# Side-chain replacements in a minibinder against a DUF2726 domain-containing protein

The target, from a DUF2726 domain-containing protein of Eubacteriales: MEEYIEKILSERGYLYKTEAKVEGLKNKSSLRIDAVILKDEKSISKDILNDNEISCSIELDGQFHFKETSFGNDLKGQLERDGIKNEFSIERKIPLLRVHYEDGLKYDKLEKIVVDFIENVNSKNIDNVITYSECYPEDMRILASYEEIKEDII

The starting minibinder, 63 residues long: NYYFLSEEERVQIWIPVAERLIRRLNESVREAFSRRFRRAKRAGSLQELTELVAAMIKEVRRQ

Computed backbone of the complex, before any changes:
Amino acid sequence: MEEYIEKILSERGYLYKTEAKVEGLKNKSSLRIDAVILKDEKSISKDILNDNEISCSIELDGQFHFKETSFGNDLKGQLERDGIKNEFSIERKIPLLRVHYEDGLKYDKLEKIVVDFIENVNSKNIDNVITYSECYPEDMRILASYEEIKEDII
Amino acid sequence: NYYFLSEEERVQIWIPVAERLIRRLNESVREAFSRRFRRAKRAGSLQELTELVAAMIKEVRRQ
């Protein structure tokens, strides 16, 4: 999944950065977004991006986002960091795609998911800040839609 | 985390979500959605609750 993303983005001529740091996105230390799509090529060389330089973001949720393993991975801490990234994206109105690892196993499927998301952002044809790929449960997508509007409902 | 919740635990999350959305509906549609909510709640059906909430989000956005 990660081995495909840069090839997809570079072959399509997108301006992007992987493992991106964004101003204000931190837990105890800076958090990194797997890939961000940039508005201007001048942003590519920056160490820390401002939110106005980012068109949209992509998170590739590997298998360890979904289960505890014998490798001693910090699932609780990882889920906390994922939540911080989601909340940051919603607050700053930066569209975020989360790709379930089962949706990214094949290059052509991952390419379609990623390209469709970017083009929907570019054409302002998205309903929610957070987009979940197909293998995420449908109720999670509905819950994300509610979370984005609940403050407006007051 | 929601991903790790059982179906029954998830239902308990959706009940207050549905109640909050019903209060935001225009009076003209509120009773129909309330009946659907009471049925879904009695059944303990995650699918019916989440489909109901999706329909209510769409209705609230249209209003």

The site centred on a helical stretch of the target, where acidic Asp139 lay beside the largely hydrophobic Met140, Ile142, Leu143, Tyr146 and Ile149. Binder helices 1 and 3 lay against this stretch, while the binder's N-terminal loop also reached target Phe66, Leu75 and Leu79. Every structure and binding outcome here was predicted by computation, not measured. Each variant was made from the best design so far, called the incumbent.

1. Y2R made the design far less likely to bind, by the model. In the N-terminal loop, binder Tyr2 had hydrogen-bonded to target Asp139 and rested against Asp139, Met140 and Leu143. With arginine, the binder could not be placed reliably. A flexible, charged side chain was probably a poor substitute for the ring, even beside an acidic residue.

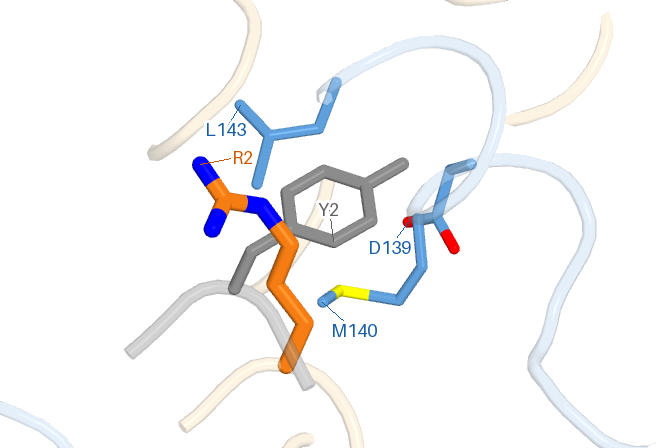
Y2R near target Asp139, Met140 and Leu143, with the old side chain gray, the new one orange and target residues blue. The close-ups each come from a single predicted structure, whose polar contacts are dashed; the text counts only contacts that most of the models share.

2. T50S+E51R raised the predicted likelihood of binding and became the incumbent. In binder helix 3, Ser50 touched target Asp139 as threonine had. Binder Glu51 had lacked a steady partner, whereas Arg51 formed a salt bridge with target Glu138. Elsewhere, binder Leu46, Val60 and Arg61 gained contacts, while Asn1, Phe4 and Val53 lost some. A positive charge plausibly suited this acidic patch, but neither replacement was tested alone.

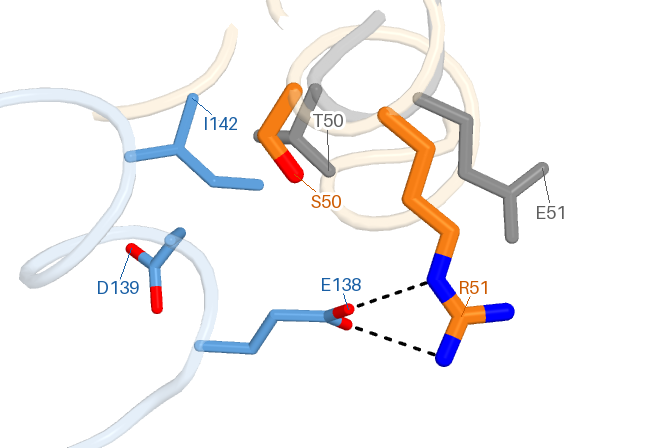
T50S+E51R with target Glu138, Asp139 and Ile142.

3. F4M+I57Y was less likely to bind than the new incumbent, according to the model. In the binder loop, Met4 kept target Leu79 but exchanged Leu75 for Lys76. In helix 3, Tyr57 met target Tyr146 and Ile149, as isoleucine had. The binder shifted, however, and its Val17, Val60 and Arg61 lost packing contacts. The larger tyrosine may have displaced the helices, though methionine could also have contributed.

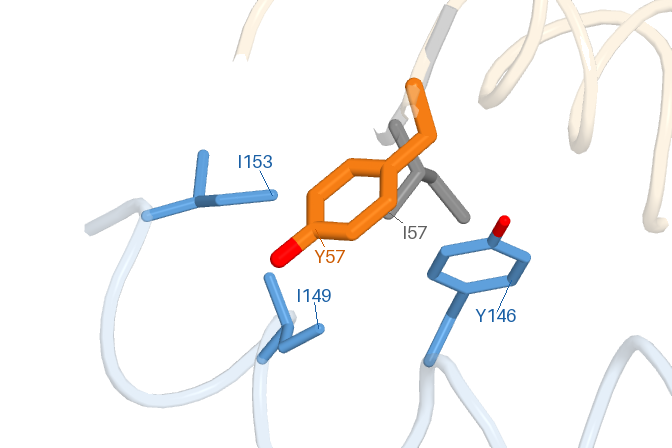
I57Y beside target Tyr146, Ile149 and Ile153.

4. With W14F, the model judged binding more likely, and the replacement was carried forward. Trp14 in binder helix 1 had touched target Asp139, Ile142 and Leu143. Phenylalanine gave up Ile142, but binder Val53 now reached that residue, while binder Ile13 met target Leu143 and binder Asn1 regained target Leu79. The smaller ring may have let its neighbours settle closer to the target.

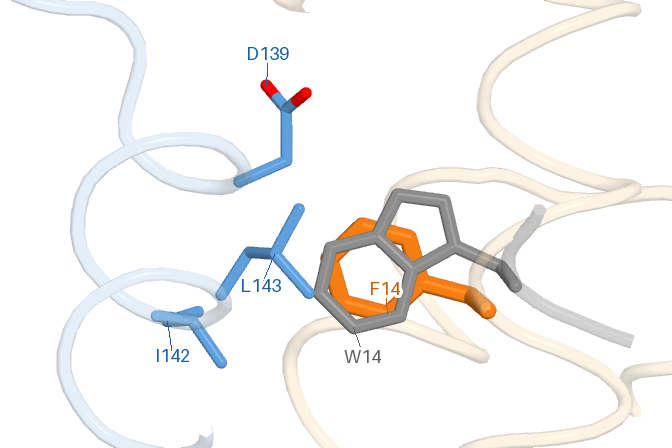
W14F with target Asp139, Ile142 and Leu143.

5. Y2G lowered the modelled chance of binding. Glycine kept neither the tyrosine's hydrogen bond to target Asp139 nor its packing against Asp139, Met140 and Leu143, and binder Asn1 lost target Leu79. Together with the arginine result, this suggested that Tyr2 anchored the binder's loop.

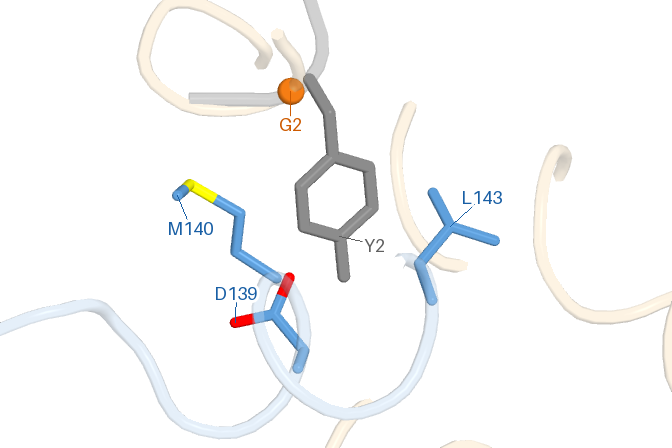
Y2G beside target Asp139, Met140 and Leu143.

6. F4Y left the design about as likely to bind, by the model, so the incumbent stayed. Binder Phe4 lay against target Phe66 and Leu75 in that incumbent. Tyrosine kept Leu75, lost Phe66 and hydrogen-bonded to the backbone of target Glu68. Either the exchange was even or these contacts mattered little.

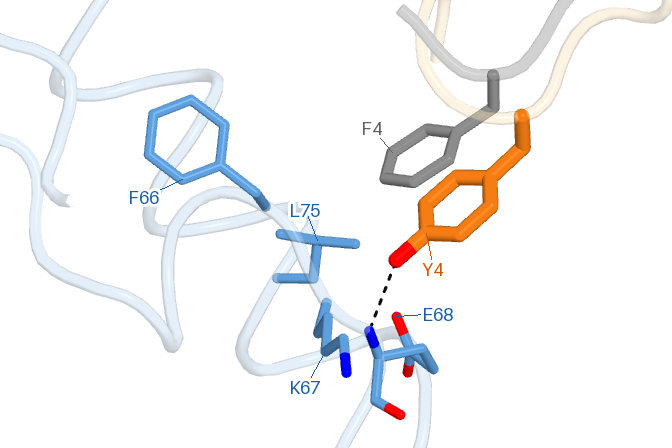
F4Y among target Phe66, Lys67, Glu68 and Leu75.

7. I13F+S50D was predicted to be far less likely to bind. In binder helix 1, Phe13 retained the isoleucine's contact with target Leu143. In helix 3, Asp50 touched target Ile142 but put a negative charge close to target Asp139. Binder Leu46 lost Asp139, and the salt bridge from binder Arg51 to target Glu138 disappeared. Charge repulsion was the likeliest explanation, although the aspartate was not tested separately.

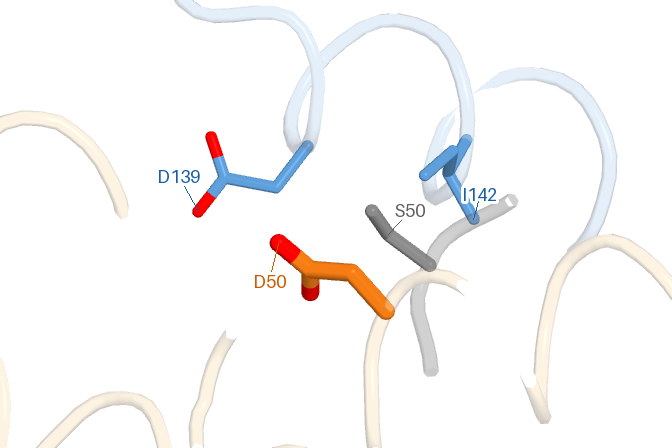
S50D next to target Asp139 and Ile142.

8. F14L made binding less likely in the model. Binder Leu14 still reached target Leu143 but no longer touched Asp139. Binder Ile13 also lost target Leu143, and Arg51 lost its salt bridge. Since phenylalanine outperformed both tryptophan and leucine, the position seemed to suit a flat ring of moderate size.

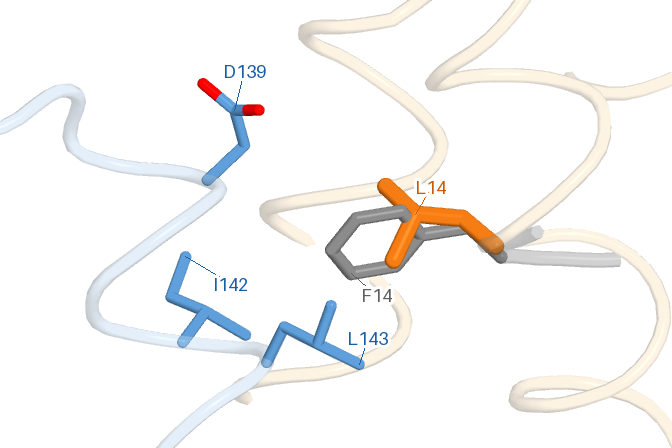
F14L with target Asp139, Ile142 and Leu143.

9. For V17F+R20I, the computed likelihood of binding fell. In binder helix 1, Phe17 added target Leu143 to the valine's contact with Tyr146, but binder Ile13 lost Leu143. Binder Arg20 had hydrogen-bonded to target Tyr146, whereas Ile20 leaned on target Ile153. The new hydrophobic contacts may not have repaid the lost hydrogen bond, or the ring may have crowded its neighbours.

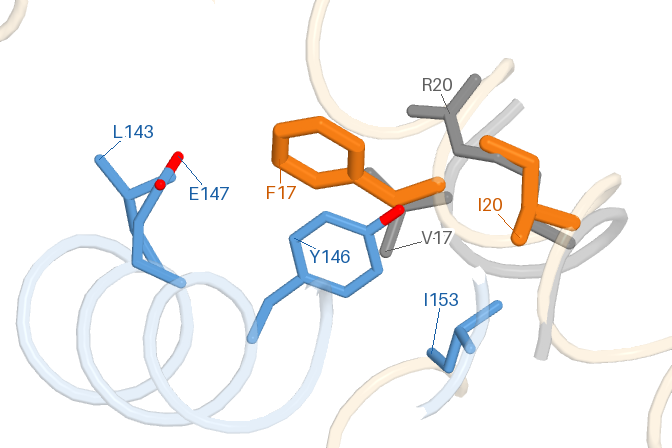
V17F+R20I along target Leu143, Tyr146, Glu147 and Ile153.

10. V53W left the design far less likely to bind, by the model. Val53 in binder helix 3 had sat against target Ile142, and with tryptophan no dependable arrangement of the complex emerged. There was probably too little room for an indole ring so near the middle of the interface.

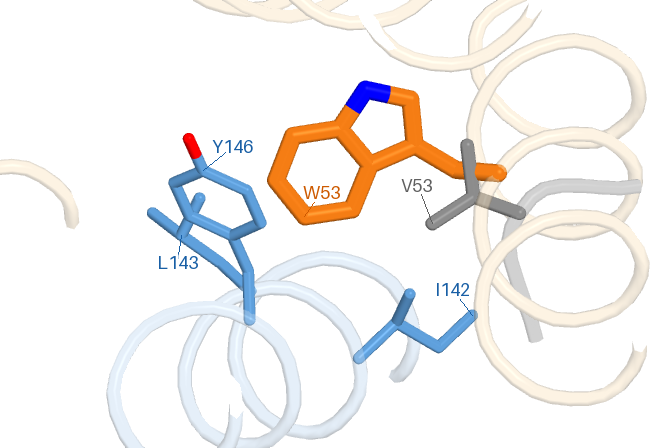
V53W near target Ile142, Leu143 and Tyr146.

11. Y3E made no appreciable difference to the predicted chance of binding and was not kept. Binder Tyr3 had rested on target Phe66 and Pro137, whereas glutamate only grazed target Leu79. Unlike its neighbour Tyr2, this loop aromatic apparently contributed little.

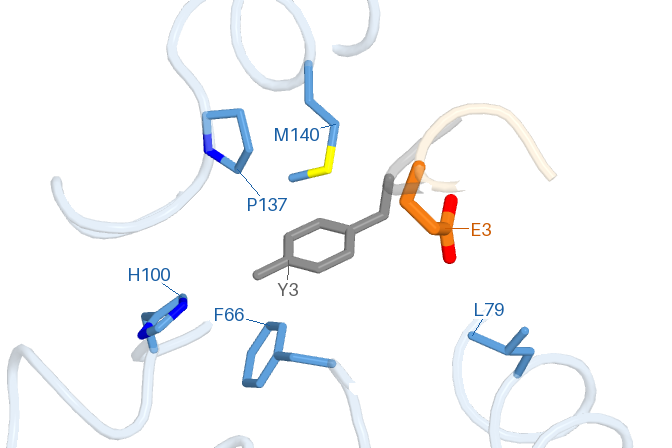
Y3E with target Phe66, Leu79, Pro137 and Met140.

12. F4E+R51K was about as likely to bind as the incumbent, in the model's estimate, and was set aside. Neither new side chain held a steady contact, so the binder lost both Phe4's packing against target Phe66 and Leu75 and Arg51's salt bridge to target Glu138. Both interactions may have been dispensable, or a benefit at one position may have masked a cost at the other.

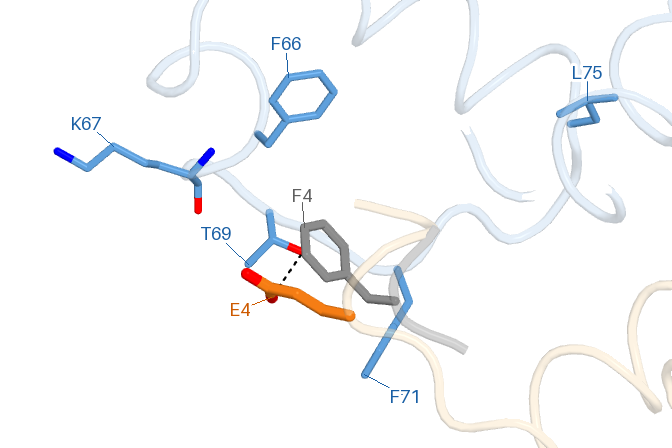
F4E near target Phe66, Thr69, Phe71 and Leu75.

13. V53E sharply reduced the modelled likelihood of binding. Binder Val53 had made a nonpolar contact with target Ile142, and the glutamate variant yielded no trustworthy placement. Burying a carboxylate among hydrophobic side chains costs it its surrounding water, which could explain the result.

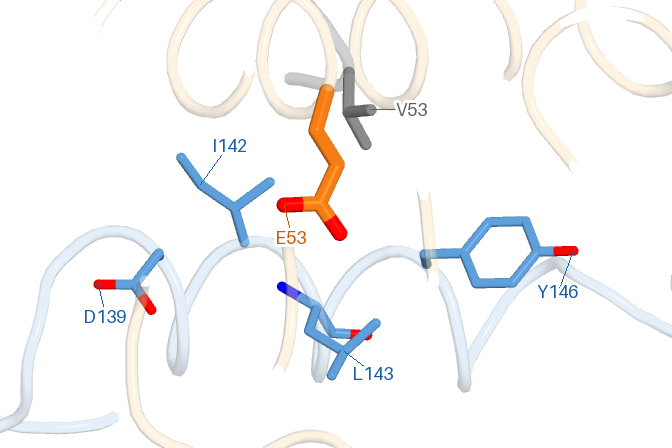
V53E laid onto the incumbent's pose, with target Asp139, Ile142, Leu143 and Tyr146.

14. With L21Y+S50V, binding became far less likely, according to the model. Leu21 in binder helix 1 had touched target Tyr146, and Ser50 in helix 3 had touched target Asp139. The new complex was too uncertain for its contacts to explain the loss. Both replacements added bulk, and either could have been responsible.

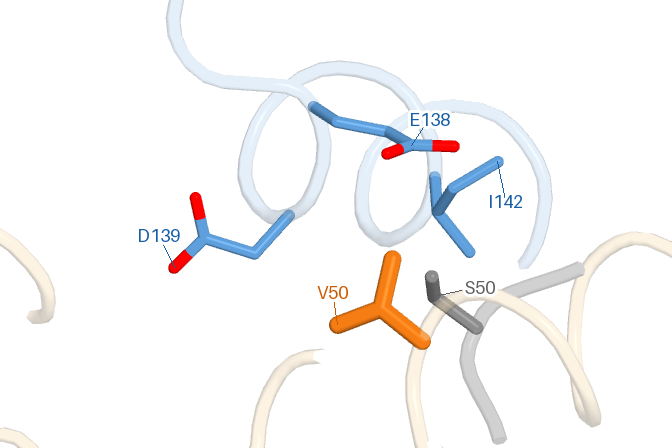
S50V beside target Glu138, Asp139 and Ile142.

15. N1M+L21W came out less likely to bind in the prediction. Binder Asn1 had lain against target Leu79, while methionine only brushed Leu79, Ile153 and Ile154. Binder Trp21 scarcely reached target Tyr146, the leucine's former partner. Binder Phe4 picked up target Leu79, but this apparently did not offset the looser fit at the replaced positions.

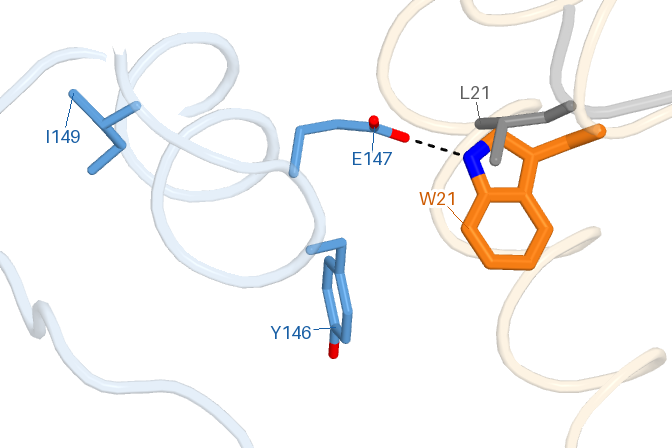
L21W with target Tyr146, Glu147 and Ile149.

16. F4G was more likely to bind, by the model, and became the incumbent. Binder Phe4 had touched target Phe66 and Leu75, and glycine made no lasting contact, so the contacts did not explain the gain. Glycine allows backbone angles that other residues disfavor, and it may have eased strain in the loop.

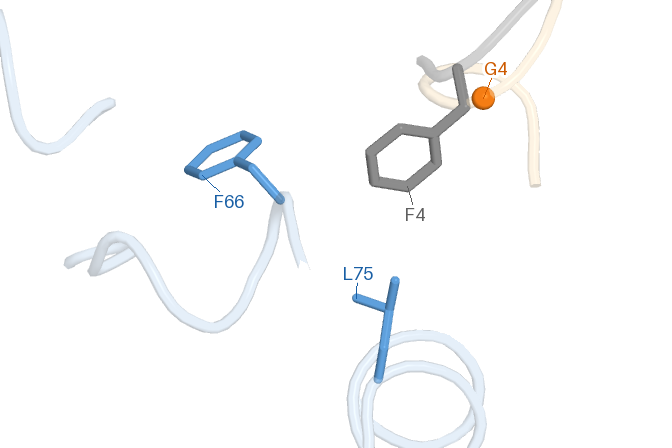
F4G near target Phe66 and Leu75.

17. Y2F+F14L made predicted binding far less likely. Binder Phe2 kept the tyrosine's packing but could not hydrogen-bond to target Asp139, and binder Leu14 again lost contact with Asp139. Binder Arg51 also lost its packing against target Glu138, and binder Arg61 parted from target Asp127. F14L alone had cost less, which suggested that the Tyr2 hydroxyl mattered, although that earlier variant lacked Gly4.

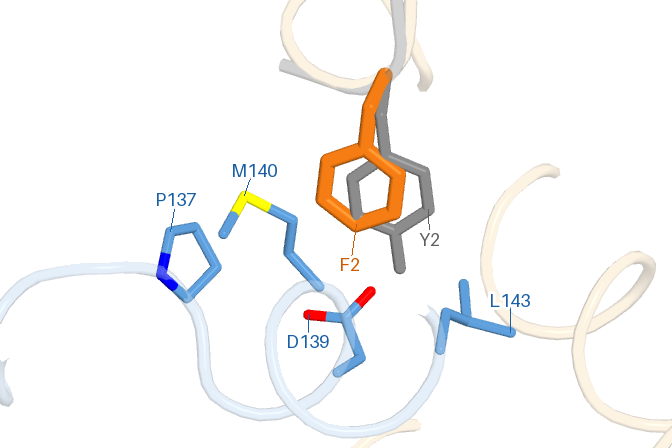
Y2F among target Pro137, Asp139, Met140 and Leu143.

18. R24K+A54F reduced the chance of binding in the model. In binder helix 1, Lys24 preserved the arginine's hydrogen bond to the backbone of target Ile153 and its packing against Ile153 and Ile154. In helix 3, Phe54 met target Ile142 as alanine had, while binder Arg61 lost its hydrogen bond to the backbone of target Asp127. The ring may have nudged helix 3, but such similar contacts left the cause uncertain.

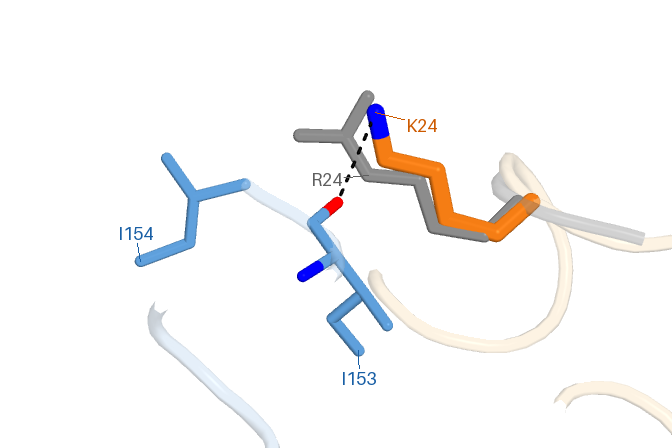
R24K beside target Ile153 and Ile154.

The best design overall was variant 16, which carried F4G+W14F+T50S+E51R. By the model, it was far more likely to bind than the starting design, and its interface was predicted with confidence.

Its sequence: NYYGLSEEERVQIFIPVAERLIRRLNESVREAFSRRFRRAKRAGSLQELSRLVAAMIKEVRRQ

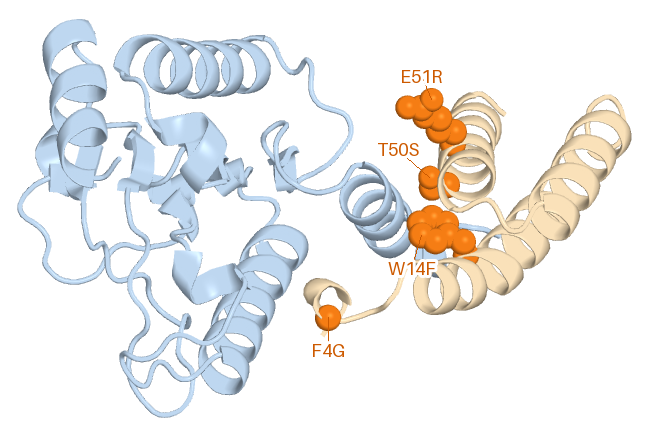
The whole final complex, with the target pale blue, the binder pale orange and the side chains that differ from the start as orange spheres.

The predictions favored a binder that fitted closely around target Asp139 and the hydrophobic surface beside it. Tyrosine was preferred at binder position 2, apparently for both its ring and its hydrogen bond to Asp139, and phenylalanine at position 14. Binder Arg10, never varied, formed a salt bridge with Asp139. A small, neutral Ser50 and a positive Arg51 were favored as a pair, although the bridge to target Glu138 was not shown to be essential.

Further along, compact nonpolar side chains at binder positions 53 and 54 covered target Ile142, and the aliphatic Val17, Leu21 and Ile57 gathered around target Tyr146. Binder Arg20, Arg24 and Arg61 added hydrogen bonds. The loop's contacts with target Phe66 and Leu75 seemed expendable, and glycine did best at binder position 4.

The predictions argued against replacing binder Tyr2 and against a bulky or acidic residue at position 53. Less certainly, because these replacements came in pairs, they also disfavored a negative charge beside target Asp139 and large aromatics at binder positions 17, 21, 54 and 57.